The starting design was a nanobody (VHH) modelled against ScpB, a subunit of the SMC-Scp complex from Actinomycetota, which it met through CDR2, CDR3 and part of its framework. All structures were predicted, and the effect of each mutation was judged from the computed interface, with nothing measured.

Target: MPLDDADRAIEALVLVAEEPVEARLLAQLIELPVNEVERRCAELAARYEAEGRGFALARVAGGYRYQSHPDLAAYVERFVVGRHSGRLSPAALETLAIVAYKQPISRAQVAAIRGVDVDGVVRTLVQRGLVGEVARDGGPGQAVLYGTTRSFLEQLGLDSLDDLAPLGQHHPGADVLEALEAGLRAGEDPRRPARASAGPDPRPGTSPGAGTGPGPSASAGAEAASGPGEG

Starting design: EVQLLESGGGLVQPGGSLRLSCAASGFTFSDDAMSWVRQAPGKGPEWVSAIDDKRRRTDYADSVKGRFTISRDNSKNTLYLQMNSLRAEDTAVYYCAKHNGPNYGEIDYRGQGTLVTVSS

Co-folded model of the target and the binder:
């Protein structure tokens, strides 16, 4: 069955976008209801999978993007070798995990959990766009509270925060840090999904796209479209 | 356009209760995390509570834990704050705030606020 013009418009807009595209923006541009766009995106994603394409339409950080199919990660990895911008230190990874699970959280609270000063590490995470200012605490000094950004979700290939593995202890363990590092390494190329997505990625590609609204853990290894920066 | 309209503020005695509401429009309410922020007279803004898009996670400032409960009704595009055991220190203008996406990393819109006064 050939694609109609609305489906082709979705394909074109998602293809040229630099960030995952929200269904709301697609709906506005194409002049269709949001639930109709979400249904069409789910159907397109299913169609590509059924056709055995080397790419997928994925739900990431609340939006849609094209990415390579996870089964082909080894090929994509060979192509992108040498493009790495430098890895986060173990201290930065541990701090990022604490923010992701305990947000909203201040630098002092993170330092208390880590037992060391975290100012430089938090600055690095802000510079990388992985954490940002949520609000200020009401106490003296009006401490900045941090949380993870939309870019964090995009780089990990997660649709939402609740897709993170549950934290069974007071601080993240080595398996959580390894999963975060692997996801971040894969996310440096936004068209490449996490390697071996069943292990370190809490959202394997088994979830369908969002239904008529944002679904729970519904992404099929997808990364969200560009954030709602359009609003 | 994004609109957030708070209601439910008023005068209440210490130990009393009040429920705030925030009617949201102009965006897909169920896609975004939401917060309450308050500003007491002569003070800077203070984060109070947050709830994620799917109602699976709620978080509270230490000053309100155990007394305040955040909730949302995604079918009515409405955010709530149930405030119990109110104290004079809770006197503030309370603002509904929208995050940019399903997690807490950035607030991008805030309403005009509703005044809560806790006084004998």
């Amino acid at each position: 069955m050939p694609l109609d013009d609305a489906d082709r418009a979705i394909e074109a807009l998602v293809l040229v976008a630099e960030e995952p595209v929200e269904a709301r923006l697609l709906a506005q541009l194409i002049e269709l209801p949001v639930n109709e766009v979400e249904r069409r995106c789910a159907e397109l994603a299913a169609r590509y999978e059924a056709e055995g394409r080397g790419f997928a339409l994925a739900r990431v950080a609340g939006g849609y993007r094209y990415q390579s199919h996870p089964d082909l990660a080894a090929y994509v990895e060979r192509f992108v070798v040498g493009r790495h911008s430098g890895r986060l230190s173990p201290a930065a990874l541990e701090t990022l995990a604490i923010v992701a699970y305990k947000q909203p959280i201040s630098r002092a609270q993170v330092a208390a959990i880590r037992g060391v000063d975290v100012d430089g590490v938090v600055r690095t995470l802000v510079q990388r766009g992985l954490v940002g200012e949520v609000a200020r605490d009401g106490g003296p000094g009006q401490a900045v509270l941090y949380g993870t950004t939309r870019s964090f979700l995009e780089q990990l290939g997660l649709d939402s925060l609740d897709d993170l593995a549950p934290l069974g202890q007071h601080h993240p363990g080595a398996d959580v840090l390894e999963a975060l590092e692997a996801g971040l390494r894969a996310g440096e190329d936004p068209r490449r999904p996490a390697r071996a997505s069943a292990g370190p990625d809490p959202r394997p590609g088994t979830s369908p796209g969002a239904g008529t609204g944002p679904g729970p853990s519904a992404s099929a290894g997808a990364e969200a479209a560009s954030g709602p920066g359009e609003g | 356009e994004v609109q957030l309209l708070e209601s439910g503020g008023g005068l209440v005695q210490p130990g009393g209760s009040l429920r705030l509401s925030c009617a949201a429009s102009g965006f897909t309410f169920s896609d975004d995390a939401m917060s309450w922020v308050r500003q007491a007279p002569g003070k800077g803004p203070e984060w109070v509570s947050a709830i994620d898009d799917k109602r699976r996670r709620t978080d509270y400032a230490d000053s309100v834990k155990g007394r305040f409960t955040i909730s949302r009704d995604n079918s009515k595009n409405t955010l709530y704050l149930q405030m119990n055991s109110l104290r004079a220190e809770d006197t503030a203008v309370y603002y509904c705030a929208k995050h940019n996406g399903p997690n807490y990393g950035e607030i991008d819109y805030r309403g005009q606020g509703t005044l809560v006064t806790v006084s004998s």

Residues are numbered sequentially along each chain, not by an antibody scheme, and belong to the binder unless labelled as the target's. Framework W47 lay against target P104, A135 and L145. In CDR2, R57 hydrogen-bonded to the backbone of target Y101 and Q103, while D52 sat near target D162, the salt-bridge partner of R56. In CDR3, P102, N103 and Y104 covered a patch that included target P104, L153 and L161, and G105 paired its backbone with target T148. Each round altered the best design so far, called the parent.

Round 1 tested G26D, which was predicted to be harmless but brought no gain. Neither glycine nor aspartate made a consistent target contact from this CDR1 position, so the added charge probably had little to act on. The parent was retained.

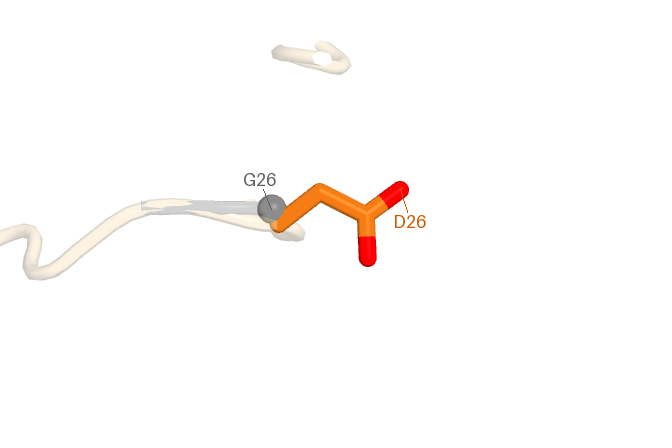
G26D, with the old binder overlaid on the new pose and no target residue near enough to draw; close-ups show the old side chain in gray, the new in orange and target residues in blue. Only one of the repeated predictions is pictured each time, with dashes for its possible hydrogen bonds; the discussion ignores those that don't recur across predictions.

In round 2, D52S made predicted binding much stronger. The CDR2 aspartate had held a negative charge close to target D162, whereas the small, neutral serine hydrogen-bonded to it. The pose shifted: D53 gained a hydrogen bond to target S160 while approaching target D162, and the K54 backbone bonded to that same aspartate. The R56 salt bridge and the bonds from N103 to target T148 were lost. Replacing repulsion with a hydrogen bond apparently outweighed these losses, and D52S was carried forward.

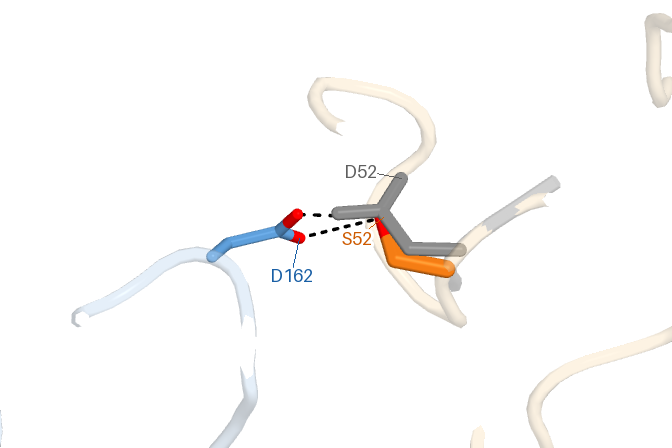
D52S beside target D162.

K54Y, in round 3, was expected to hurt considerably. This CDR2 lysine had formed a salt bridge with target D159 and rested against target S160 and D162. Tyrosine preserved only the packing and backbone hydrogen bond with target D162. The result suggested that an aromatic ring was a poor substitute for a positive charge beside this acidic stretch, and lysine was kept.

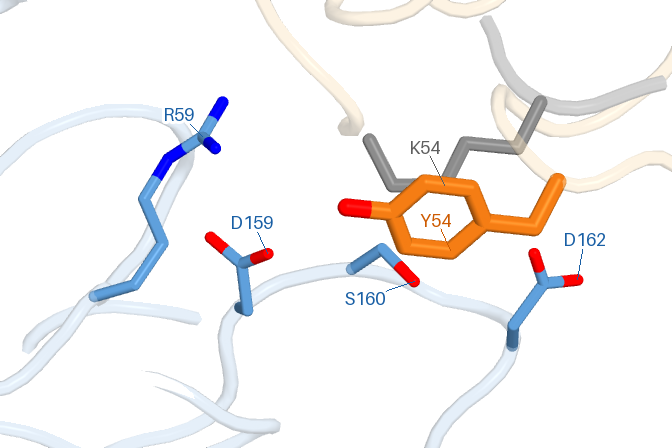
K54Y with target R59, D159, S160 and D162.

Round 4 combined P102F and N103T in CDR3, and the pair was predicted to be very harmful. In the parent, P102 nestled against target A61 and L153, and N103 against target T149 and R150. The variant could not be placed reliably and was dropped. Exchanging a rigid proline for a bulky ring, or introducing a branched threonine, may have distorted the loop, but the two effects could not be separated.

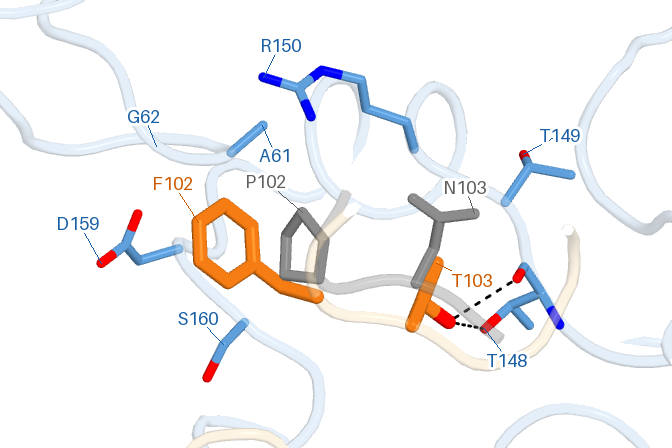
P102F and N103T with nearby target residues, including A61, T149 and R150.

Predicted binding was much weaker with R57Q in round 5. The arginine had reached from CDR2 to hydrogen-bond with the backbone of target A100, Y101 and Q103, while its own backbone bonded to target D162. No dependable pose emerged with glutamine, which is shorter, uncharged and probably unable to engage several backbone carbonyls as a guanidinium group can. The parent stood.

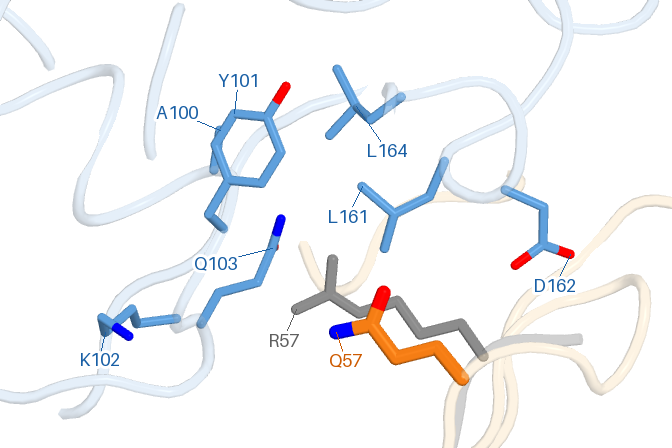
R57Q with target A100 to Q103, L161, D162 and L164.

Round 6 tried R57N, which was also predicted to be very harmful and was discarded. Asparagine carries the same amide as glutamine on a shorter arm, and the binder's position was again uncertain. Together, the two variants pointed to a need for arginine's reach and multiple hydrogen-bond donors, although its charge may also have mattered.

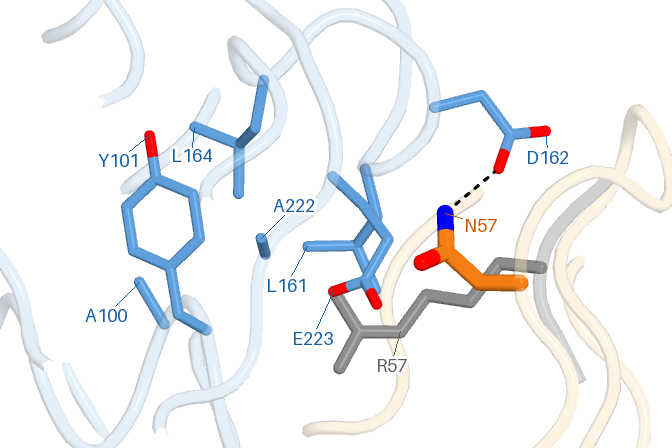
R57N with surrounding target residues, including A100, Y101, L161 and D162.

The CDR3 mutations K98Y and I107W, paired in round 7, were expected to hurt badly. K98 had made no consistent contact with the target, while I107 had leaned on target V134. With both aromatic residues present, the complex was too uncertain to interpret. Tryptophan might have crowded the interface, or tyrosine might have disturbed the base of the loop; neither was tested alone, and neither was kept.

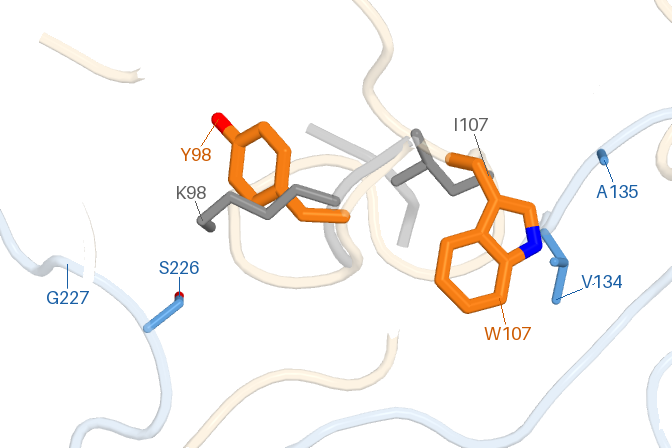
K98Y and I107W overlaid on the parent's pose, with target V134, A135, S226 and G227.

In round 8, D59E left predicted binding about the same. Both acids lay against target P104 from this CDR2 position. Nearby, R57 gained contact with target L161 and lost its hydrogen bond to the backbone of target Q103. The site seemed to accommodate an extra methylene without benefiting from it, and the parent remained unchanged.

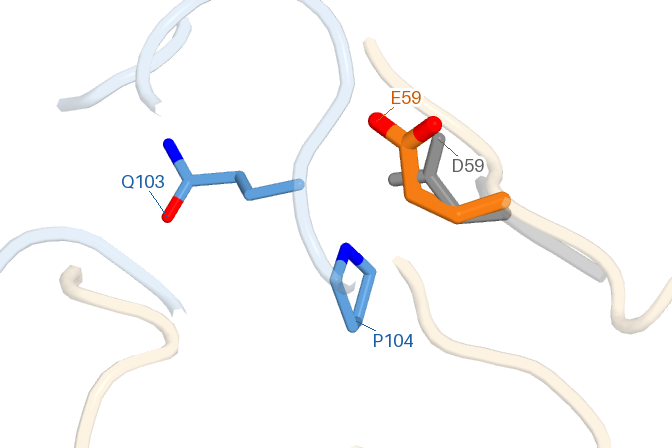
D59E beside target Q103 and P104.

Round 9 introduced Y104W, and predicted binding was far weaker. The CDR3 tyrosine had fitted against target Q103, P104 and L161, whereas the tryptophan variant had no trustworthy placement. Aromatic character alone appeared insufficient, perhaps because the larger double ring did not fit the same space. Tyrosine stayed.

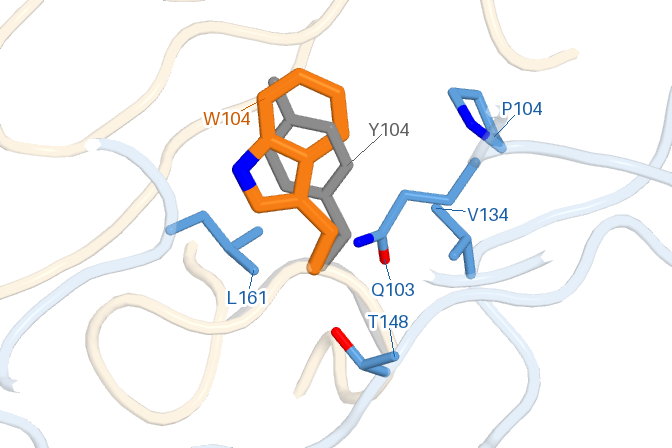
Y104W among target Q103, P104, V134, T148 and L161.

D53N, in round 10, was predicted to be helpful. The CDR2 aspartate had hydrogen-bonded to target S160, but at the cost of lying near the negative charge of target D162. Asparagine, similar in size but neutral, only grazed those two residues, and the R56 backbone gained a hydrogen bond to target D162. Relief of repulsion plausibly counted for more than the lost bond. D53N joined D52S in the parent.

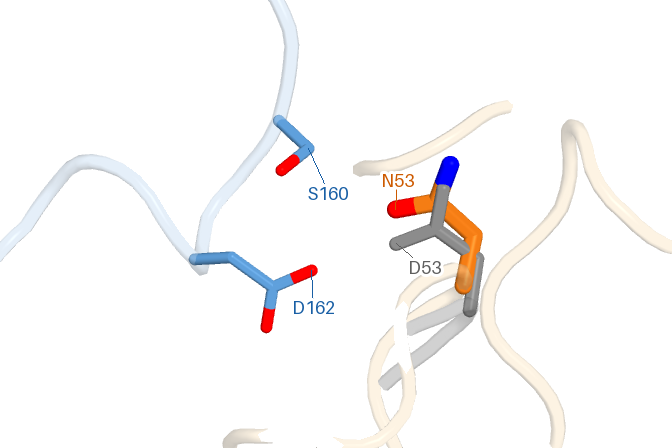
D53N beside target S160 and D162.

Round 11 paired T28V in CDR1 with G105A in CDR3, and together they were expected to help. Position 28 only brushed target R24, before and after. Alanine at 105 kept glycine's backbone hydrogen bond with target T148 and added packing against target G132 and T149, while the backbone bond with target E133 passed from position 105 to E106. A methyl group filling a small gap was a plausible explanation, but neither mutation was isolated. Both were carried forward.

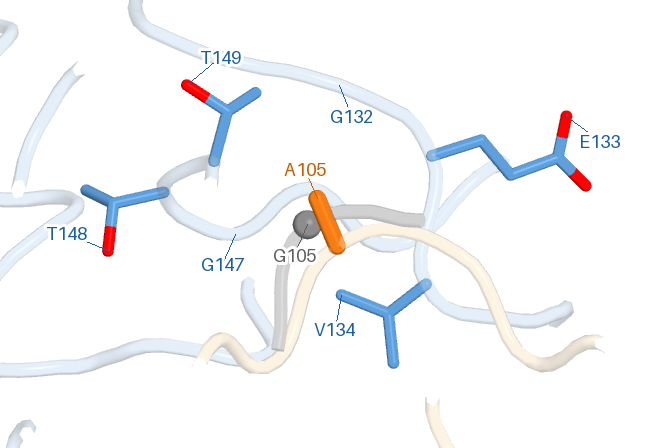
G105A with target G132 to V134 and G147 to T149.

With S52Q in round 12, predicted binding was weaker. Glutamine spread across target S160, L161 and D162 but gave up serine's hydrogen bond to the aspartate. New contacts elsewhere, including V28 against target R24 and a salt bridge from K54 to target D163, did not compensate. A compact hydrogen-bond donor seemed to suit this site better than a longer side chain, and serine was retained.

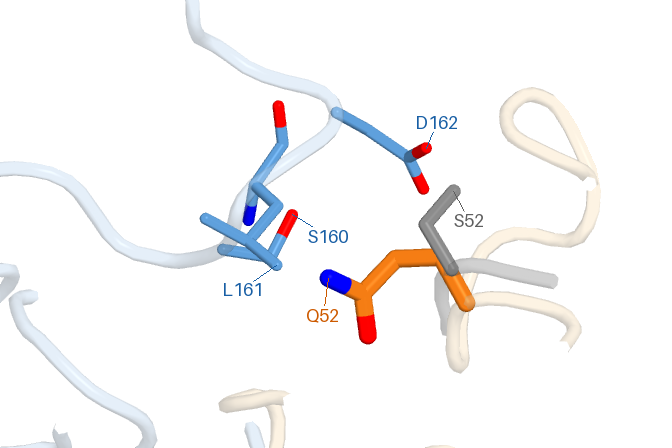
S52Q with target S160, L161 and D162.

S30L, in round 13, was predicted to be harmless, with essentially no change from the parent. Neither serine nor leucine engaged the target consistently from this CDR1 position, so the added hydrophobic surface probably went unused. The mutation was not adopted.

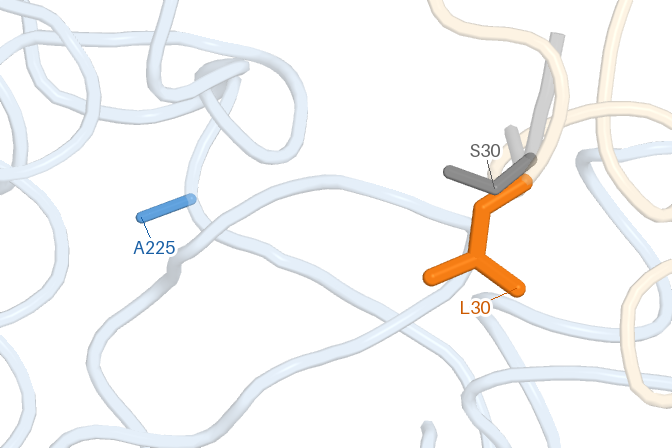
S30L with target A225.

Round 14 combined S52N and I107L, which were expected to hurt substantially. Asparagine still hydrogen-bonded to target D162, and leucine skimmed target V134, where isoleucine had lightly touched both that residue and target A135. These local changes did little to explain so large an effect. Elsewhere, V28 gained packing against target R24, but D31 lost a salt bridge with target R59, and K54 lost its packing and backbone bond with target D162. The larger residue at 52 may have displaced its neighbours, although a contribution from I107L could not be excluded. The parent was kept.

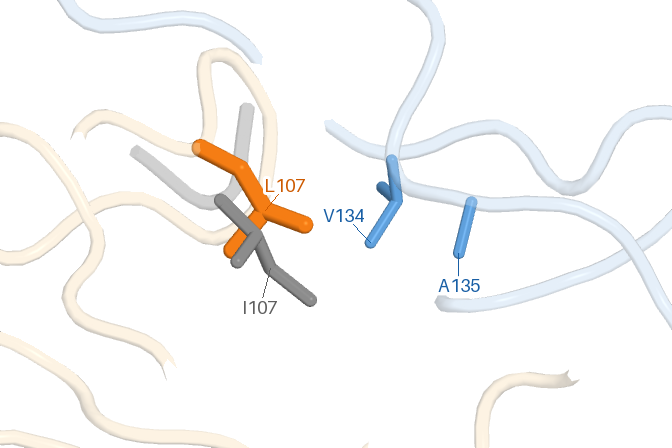
I107L beside target V134 and A135.

In round 15, N53Q and R57Y together made predicted binding much weaker. N53 had made only glancing contact with target S160 and D162, whereas R57 had bonded to the backbone of target A100, Y101 and Q103. The variant found no reliable pose and was set aside. Loss of the arginine was the likelier cause, given rounds 5 and 6, but the effect of N53Q remained unknown.

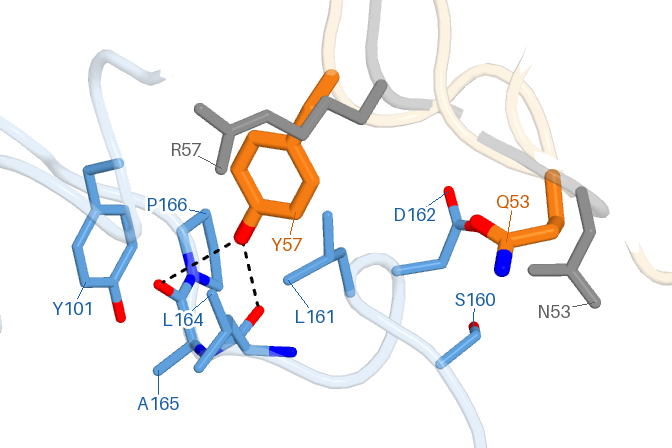
N53Q and R57Y with nearby target residues, including Y101, S160, L161 and D162.

The best design in the series was the round 11 variant, carrying T28V, D52S, D53N and G105A. Its interface was modelled with confidence, and its predicted binding was much stronger than that of the starting design.

Final design: EVQLLESGGGLVQPGGSLRLSCAASGFVFSDDAMSWVRQAPGKGPEWVSAISNKRRRTDYADSVKGRFTISRDNSKNTLYLQMNSLRAEDTAVYYCAKHNGPNYAEIDYRGQGTLVTVSS

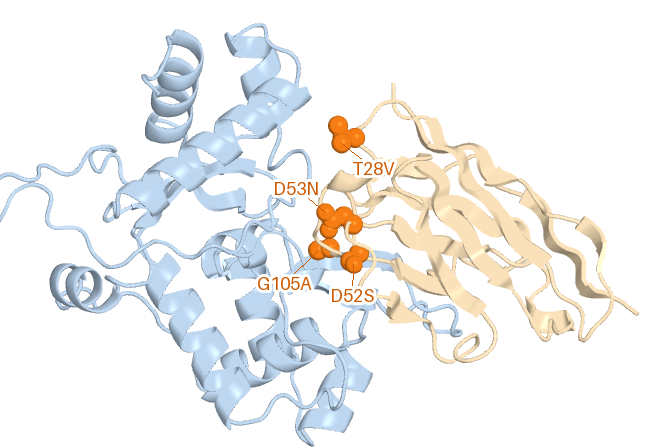
The whole final complex, with the target in pale blue, the binder in pale orange and the side chains that differ from the start as orange spheres.

Overall, the predictions favored a CDR2 that complemented the target's acidic stretch from D159 to D163: a small hydrogen-bonding serine at 52, a neutral asparagine at 53 and a positive lysine at 54, with arginine at 57 reaching the target backbone. In CDR3 they favored tyrosine at 104, the P102 and N103 pair, and alanine at 105 beside the target's strands, although that alanine was assessed only together with V28. Framework W47 supplied packing in both the starting and final complexes but was never varied. Positions 26 and 30 were indifferent to the mutations tried, and 59 accepted either acid. The predictions argued against negative charge near target D162, longer side chains at 52, replacement of R57, and bulkier aromatic residues in CDR3, most directly at 104.